User: The target is the ArnR1-like winged helix-turn-helix domain-containing protein from Nitrosotenuis.

Target sequence: MKTLSHIVKTLVDKGPECKTCLARDTNLNYARLAKHIVWLEKKGLVESKIESSKINIVLTKDGKEFASIISDIS

Starting antibody Fv, numbered sequentially along each chain: VH: EVKLLESGPGLVAPSESLSITCTISGFSSPGRGISWIRQPPGKGLEWLGVIAPDGSTAFNSLFKSRLSITRDNSKSQVFLEMDSLQTDDTAMYYCAKITVTGQPDYWGQGTSVTVSS VL: EIVMTQSPKFMSTSIGDRVNITCKATQNVQATVTWYQQKPGQSPQALIFLADVRYTGVPARFTGSGSGTDFTLTINNVKSEDLADYFCLQSFGIPLTFGSGTKLEIK

Modelled complex:
Amino acid sequence: MKTLSHIVKTLVDKGPECKTCLARDTNLNYARLAKHIVWLEKKGLVESKIESSKINIVLTKDGKEFASIISDIS
Amino acid sequence: EVKLLESGPGLVAPSESLSITCTISGFSSPGRGISWIRQPPGKGLEWLGVIAPDGSTAFNSLFKSRLSITRDNSKSQVFLEMDSLQTDDTAMYYCAKITVTGQPDYWGQGTSVTVSS
Amino acid sequence: EIVMTQSPKFMSTSIGDRVNITCKATQNVQATVTWYQQKPGQSPQALIFLADVRYTGVPARFTGSGSGTDFTLTINNVKSEDLADYFCLQSFGIPLTFGSGTKLEIK
Repeated sequence: MKTLSHIVKTLVDKGPECKTCLARDTNLNYARLAKHIVWLEKKGLVESKIESSKINIVLTKDGKEFASIISDIS
Repeated sequence: EVKLLESGPGLVAPSESLSITCTISGFSSPGRGISWIRQPPGKGLEWLGVIAPDGSTAFNSLFKSRLSITRDNSKSQVFLEMDSLQTDDTAMYYCAKITVTGQPDYWGQGTSVTVSS
Repeated sequence: EIVMTQSPKFMSTSIGDRVNITCKATQNVQATVTWYQQKPGQSPQALIFLADVRYTGVPARFTGSGSGTDFTLTINNVKSEDLADYFCLQSFGIPLTFGSGTKLEIK
């Protein structure tokens, strides 16, 4: 929960980020980040967005609602 | 189950255009990113480009001047257009779902395109 | 463009053997390497992503290793159903680039 919350809050704060940028900004190694990203994608909470020839990770509408919920219970 | 199905013309004359439709089913969530990849006979795979759920795109610079990728999320379809085909564009063309980190994870069966007079 | 140099091009092996297939990247791609299997007449299927994480349903005899520039796919206890082409992909940067492939034949 804390690691997922940290990832989601970082995407709220920073907006769309590439996988390496998100790993840096969450201070996670990439393997740990990626396992959580796989879970978030399966739940429909993140999707891709392409900007400046980069594939960025962005919160979906459901992902923003999830972020709001975990902010309330933190 | 995620399924992708490519539909294309099969045979194209040199200098003409190619149009391929990728139809996607088995997703219950918002649309997914889609890459186009081709495989010339007996050769390796070439990445052509990608389209994100919001319609944003990126292309392989080797093909960028000849490619267009668009999507219609209401029909769960993605479209590849390629201009000025030559015989060395003969290949199996695939659409594939990408993960949010960019790698293809589910591939269509492919559609064969032959460029010949 | 990041080039993925894959070796060997061909491998002939026996059931029960251990097989290693390597990919080398021209620059650091961290762990953003995916391995694919393409059986004759079929489209590619993903085996391993992030260099060492198996996709659901992939047998445990397939393992991946490496980070940075050097990556290995290992097939332990090769079975007749493993007859296929295998290739790596880097997704660190656009354009995504594939290794040239390894044809695995079973004696």

Every structure and outcome here is a computed prediction, not a laboratory measurement.

In round one, is the interaction likely to be reinforced by heavy A52V? The alanine, in CDR-H2, rests against target K49 and I50.

Expert: Yes, likely reinforced, so it becomes the running best. Valine meets target S48 and I50, probably filling the space along this strand better. Nearby, heavy D54 gains a salt bridge to target K49, though heavy V50 and S56 lose their grip on target I50.

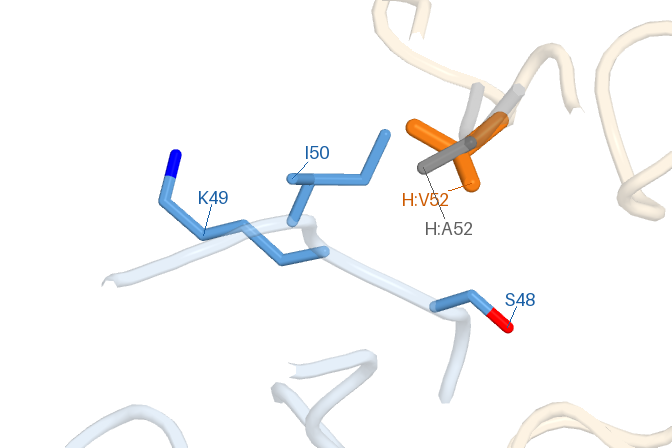
Heavy A52V beside target S48, K49 and I50, with the old side chain gray, the new one orange and the target blue. In every panel, a dashed line is a polar contact in that particular model; the text goes by what most predictions agree on, which may be fewer bonds.

User: Would light Q30E with G93L make a stronger or weaker predicted binder? Q30 hydrogen-bonds to target T20; G93 grazes target S53.

Expert: Stronger, and both carry forward. Glutamate keeps the hydrogen bond, while leucine lies against target S53 and K54. That added surface may explain the gain, but neither mutation is tested alone.

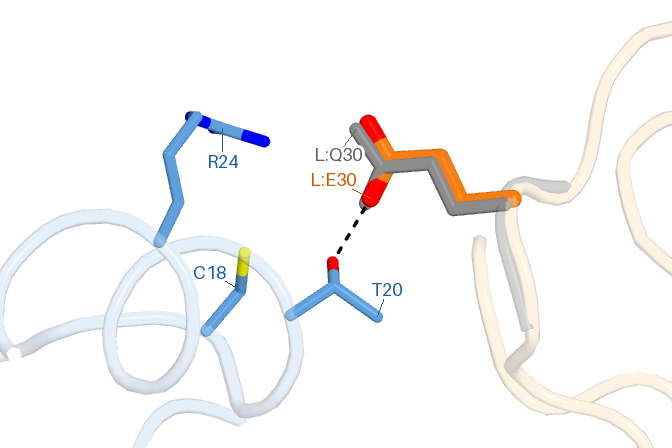
Light Q30E near target C18, T20 and R24.

User: Do heavy P104F and light I94L improve predicted binding? P104 has no steady contact; I94, in CDR-L3, touches target S53, K54 and I55.

Expert: Yes, and both are kept. F104 also stays clear of the target. L94 retains a backbone hydrogen bond with target S53 and trades K54 for I50, a hydrophobic partner that may suit it better.

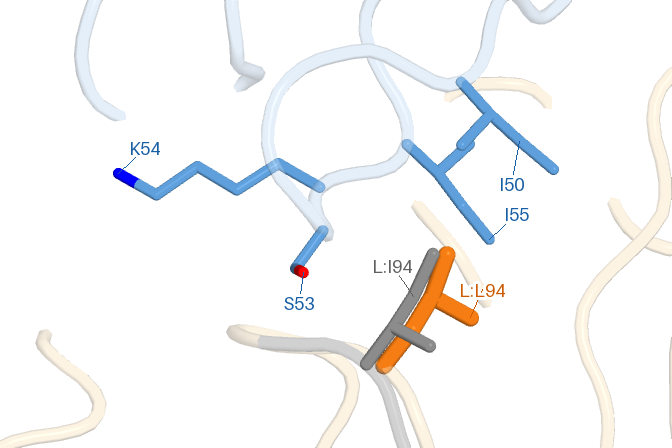
Light I94L with target I50, S53, K54 and I55.

User: Consider heavy I98L and T99A in CDR-H3. Both old residues skim target E41, with I98 also near I55 and T99 near S48. Is predicted binding raised, lowered or preserved?

Expert: Raised, giving a new running best. L98 settles onto target I55, while A99 remains peripheral. Light L96 also reaches target I55, and heavy V100 and T101 reach target I37, suggesting better hydrophobic packing overall.

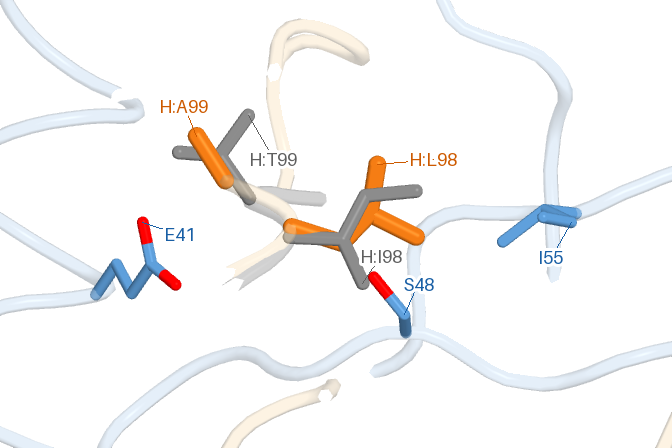
Heavy I98L and T99A near target E41, S48 and I55.

User: Do heavy S56D and light F92Q undermine the running best? S56 brushes target I50; F92 leans on target K54.

Expert: No, the variant keeps pace in the predictions, and the running best stands. D56 contacts target I50 more fully while Q92 only grazes T20, S53 and K54, so small changes may cancel.

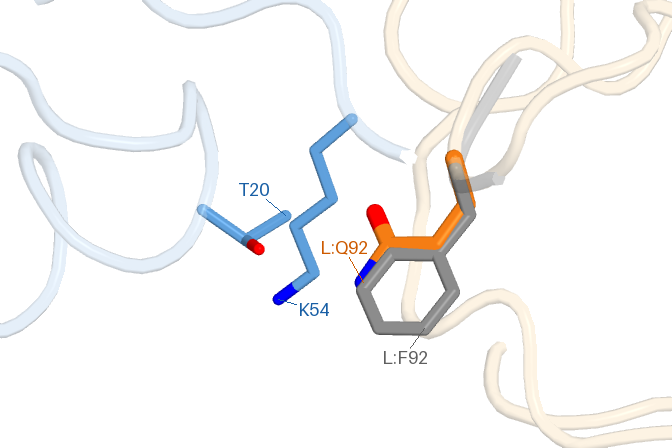
Light F92Q near target T20 and K54.

User: Are heavy G33A and Q103E likely to reinforce the interaction? Neither old residue steadily touches the target.

Expert: No, it is likely left as is, and neither is kept. A33 just reaches target S48 and E103 finds no partner, so they seem to add little.

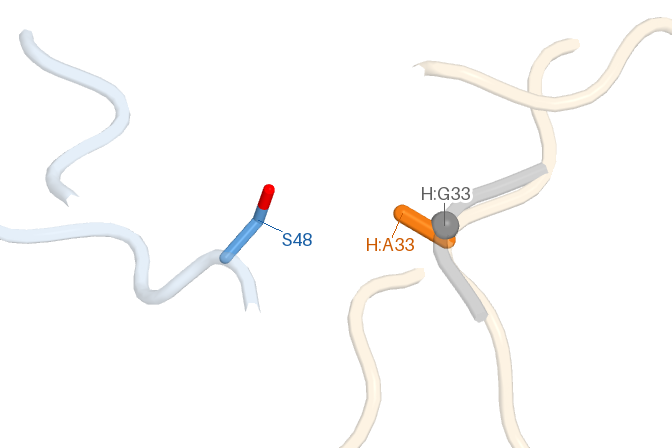
Heavy G33A near target S48.

User: Would heavy T101Q with light L94S be predicted stronger or weaker? T101 sits against target A34 and I37, L94 against target S53 and I55.

Expert: Weaker, so both are dropped. Q101 keeps the same partners, but S94 loses target I55 and heavy V100 loses target I37. Serine preserves the backbone bond yet probably offers too little hydrophobic surface.

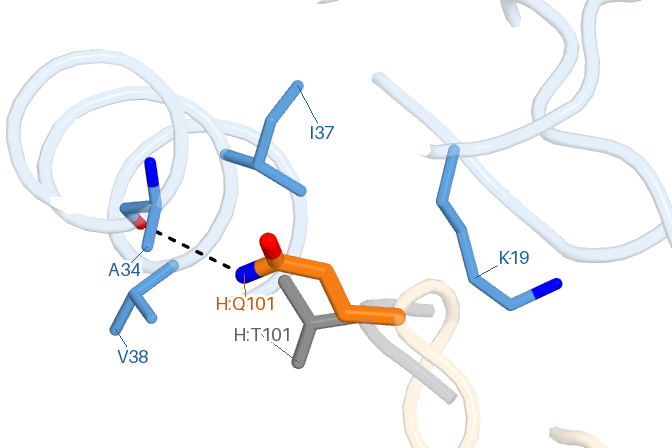
Heavy T101Q with target K19, A34, I37 and V38.

User: Do heavy A99Y, light A31Y and light L94V improve predicted binding? A99 skims target E41 and S48, A31 touches target Y30, and L94 meets target S53 and I55.

Expert: No, they make it much worse and are discarded. V94 keeps its partners, and the tyrosines add contacts, Y99 with target V38, E41 and K42 and Y31 with target T20. However, heavy L98 loses target I55 and heavy V100 loses target I37 and V46. The large rings may displace CDR-H3.

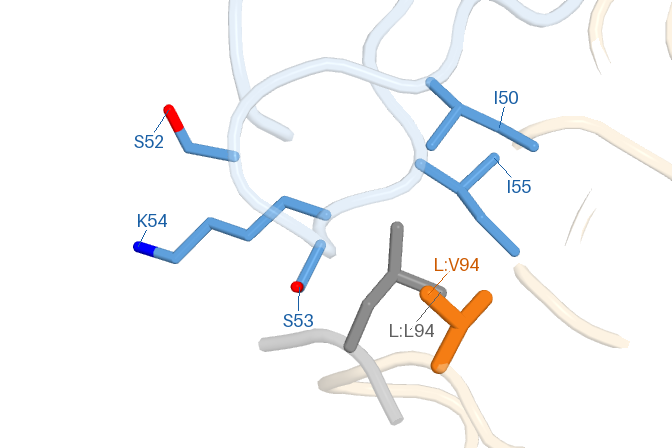
Light L94V with target I50, S52, S53, K54 and I55.

User: Consider heavy S29V in CDR-H1, where serine grazes target E41 and G44. Does it raise, lower or preserve predicted binding?

Expert: It preserves it and is not adopted. Valine makes no steady contact, suggesting that the serine contributes little.

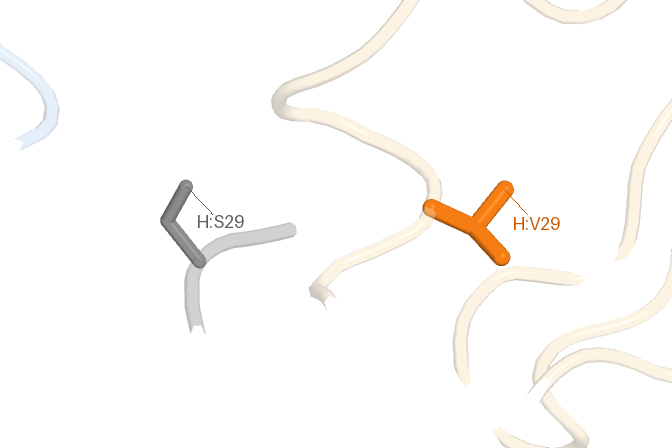
Heavy S29V, with the old binder laid onto the new pose and no target residue close enough to draw.

User: Do heavy T101V and light V53D undermine the running best? T101 touches target A34 and I37; V53, in CDR-L2, touches target Y30 and A31.

Expert: Yes, they are predicted to undermine it, so it stays unchanged. V101 holds both contacts, but D53 loses target Y30 and scarcely reaches A31. A charge probably suits this nonpolar helix patch poorly.

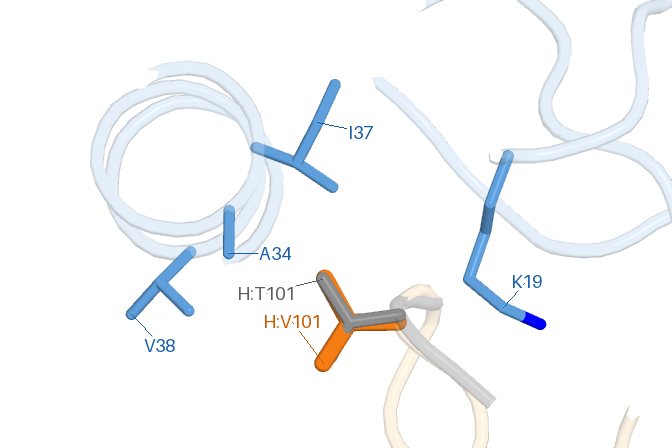
Heavy T101V with target K19, A34, I37 and V38.

User: Is the interaction likely to be reinforced by heavy V52R and light L96N? V52 contacts target S48 and I50; L96 contacts target I55.

Expert: No, likely badly undermined, and both are rejected. No reliable binding arrangement emerges, so there are no contacts to interpret. Putting charged or polar groups against two target isoleucines is a plausible cause.

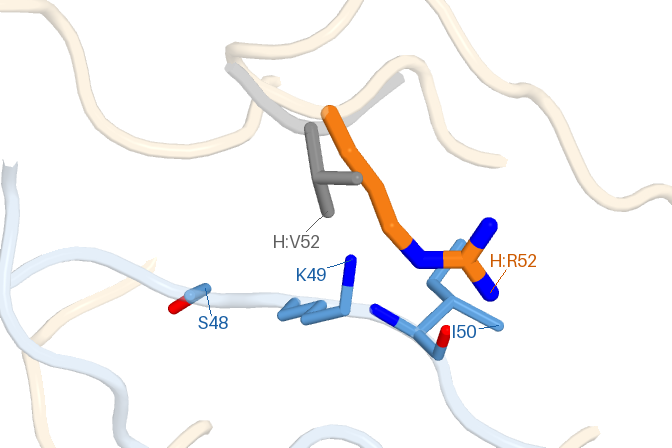
Heavy V52R near target S48, K49 and I50, with the variant laid onto the earlier design's pose.

User: Would heavy D54W with light V53E be predicted stronger or weaker? D54 forms a salt bridge with target K49; V53 covers target Y30 and A31.

Expert: Weaker, so neither stays. W54 hydrogen-bonds to target E47 but gives up the salt bridge. E53 bonds to the backbone of target A31 yet, like aspartate, loses Y30. Either loss could matter.

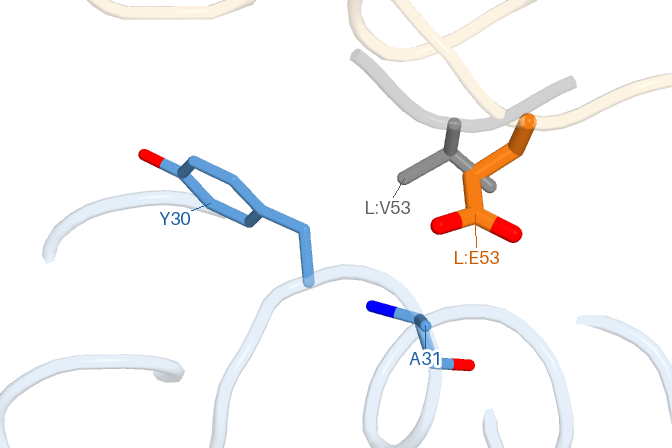
Light V53E near target Y30 and A31.

User: Do heavy A58F and V100A improve predicted binding? A58 brushes target I50; V100 nestles among target I37, E41, V46, E47 and I57.

Expert: No, they make it worse and are set aside. F58 gains packing on target I50, but A100 keeps only a backbone hydrogen bond to target E41. Alanine probably leaves this pocket underfilled.

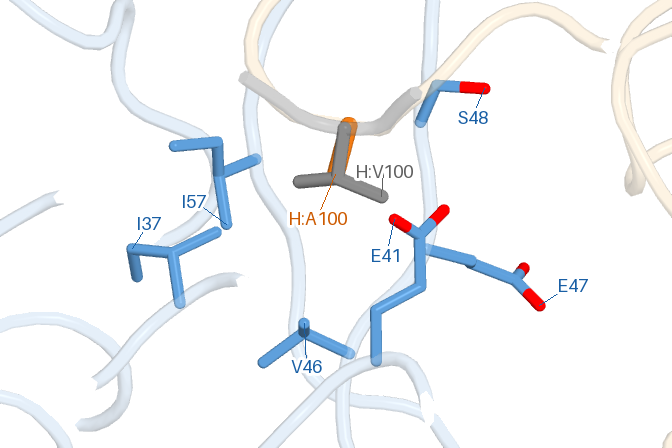
Heavy V100A among target I37, E41, V46, E47, S48 and I57.

User: Consider heavy L98H, where leucine rests on target I55. Is predicted binding raised, lowered or preserved?

Expert: Lowered sharply, so leucine stays. Histidine hardly reaches target E41 and I55. Light L96 also loses target I55, and heavy V100 its bond to target E41. This lone mutation suggests that a polar ring here unsettles the hydrophobic center.

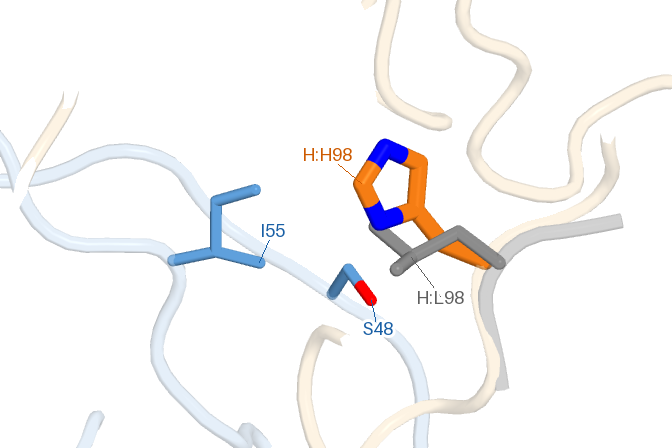
Heavy L98H near target S48 and I55.

User: Do heavy S28N, heavy V100R and light L50I undermine the running best? S28 bonds to the backbone of target K42, V100 fills its pocket, and L50 touches target K19 and Y30.

Expert: Yes, severely in the predictions, and none is kept. The model finds no trustworthy placement for the antibody. A long, charged arginine in valine's pocket is a likely suspect, though the three cannot be separated.

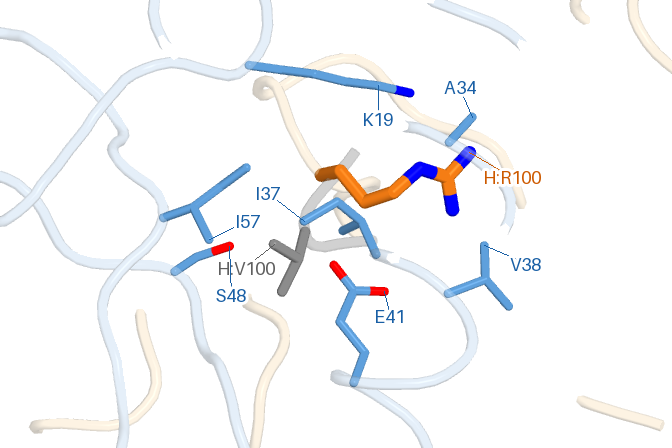
Heavy V100R with target K19, A34, I37, V38, E41, S48 and I57.

User: Are heavy G31R, light Y55E and light L96F likely to reinforce the interaction? G31 and Y55 have no steady contacts; L96 touches target I55.

Expert: Yes, likely reinforced, and all three join the running best. R31 forms a salt bridge with target E47, F96 stays on target I55, and E55 has no steady partner. Light L94 also regains target I50. The charge pair and fuller packing may both help.

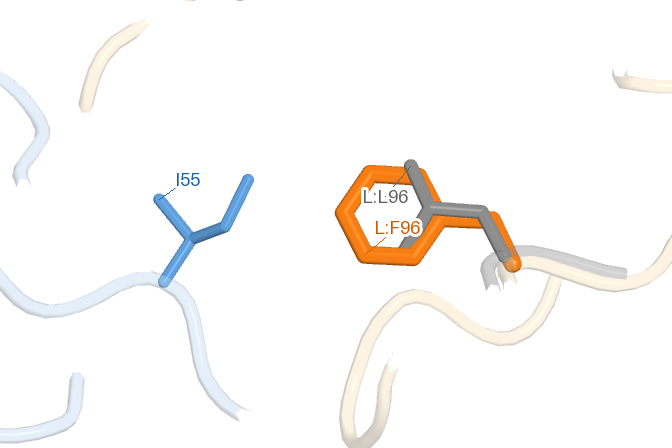
Light L96F beside target I55.

User: Would heavy V50I, heavy V52Y and light F49W be predicted stronger or weaker? V50 skims target I50 and I55, V52 meets target S48 and I50, and framework F49 touches target A34.

Expert: Much weaker, so all are dropped. Heavy I50 remains marginal, Y52 hydrogen-bonds to target S48, and W49 adds target V38. But heavy K97 loses its salt bridge with target E41, and heavy L98 loses target I55. The extra bulk may shift the central contacts apart.

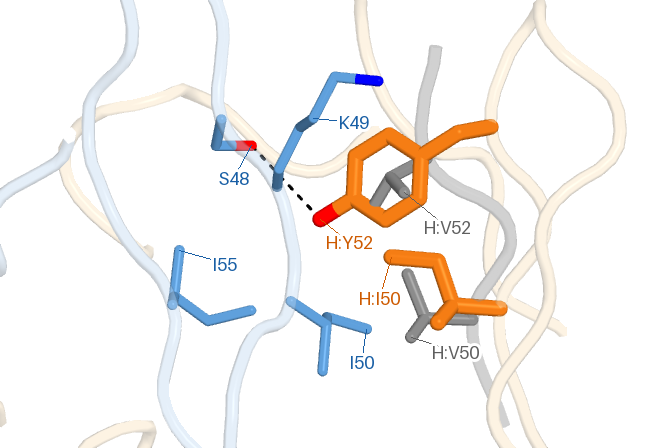
Heavy V52Y and V50I near target S48, K49, I50 and I55.

User: Does light F92D improve predicted binding? The phenylalanine lies against target K54.

Expert: No, it is roughly neutral, so F92 stays. Aspartate forms a salt bridge with target K54, perhaps only replacing what the ring's packing provides.

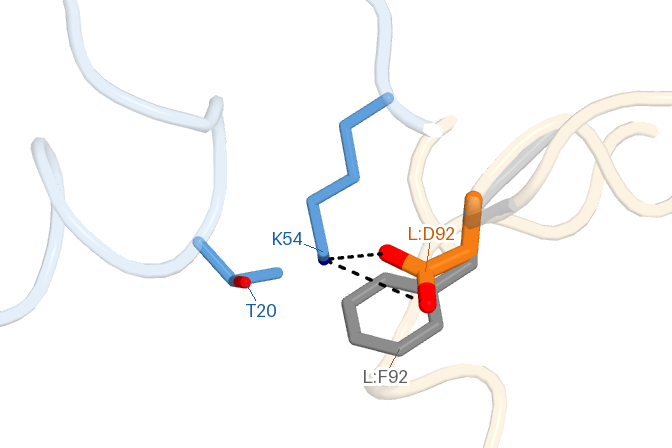
Light F92D near target T20 and K54.

User: Which design is best overall, and what does this target want?

Expert: The running best from round sixteen, predicted to bind far better than the start, with a confidently modelled interface. It carries heavy G31R, A52V, I98L, T99A and P104F, plus light Q30E, Y55E, G93L, I94L and L96F.

Its sequence: VH: EVKLLESGPGLVAPSESLSITCTISGFSSPRRGISWIRQPPGKGLEWLGVIVPDGSTAFNSLFKSRLSITRDNSKSQVFLEMDSLQTDDTAMYYCAKLAVTGQFDYWGQGTSVTVSS VL: EIVMTQSPKFMSTSIGDRVNITCKATQNVEATVTWYQQKPGQSPQALIFLADVRETGVPARFTGSGSGTDFTLTINNVKSEDLADYFCLQSFLLPFTFGSGTKLEIK

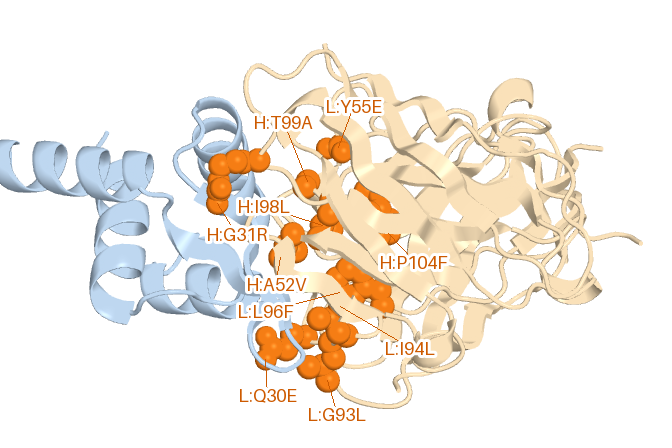
The whole final complex, target pale blue and binder pale orange, with side chains that differ from the start as orange spheres.

The predictions favor a closely fitted hydrophobic center. Heavy L98 and light L94 and F96 cover target I55, heavy V52 meets target I50, and heavy V100 fills the pocket by target I37, V46 and I57. Nonpolar light A31, L50 and V53 cover target Y30.

Around that center they favor matched charges: heavy R31 with target E47, heavy K97 with target E41, and heavy D54 with target K49. Light 92 tolerates aromatic, polar or acidic side chains.

They disfavor histidine at heavy 98. With less certainty, since these mutations come in groups, they also disfavor alanine or arginine at heavy 100, bulky residues at heavy 52 and 99, small polar ones at light 94 and 96, and acids at light 53. New contacts tend not to compensate when the central packing is lost.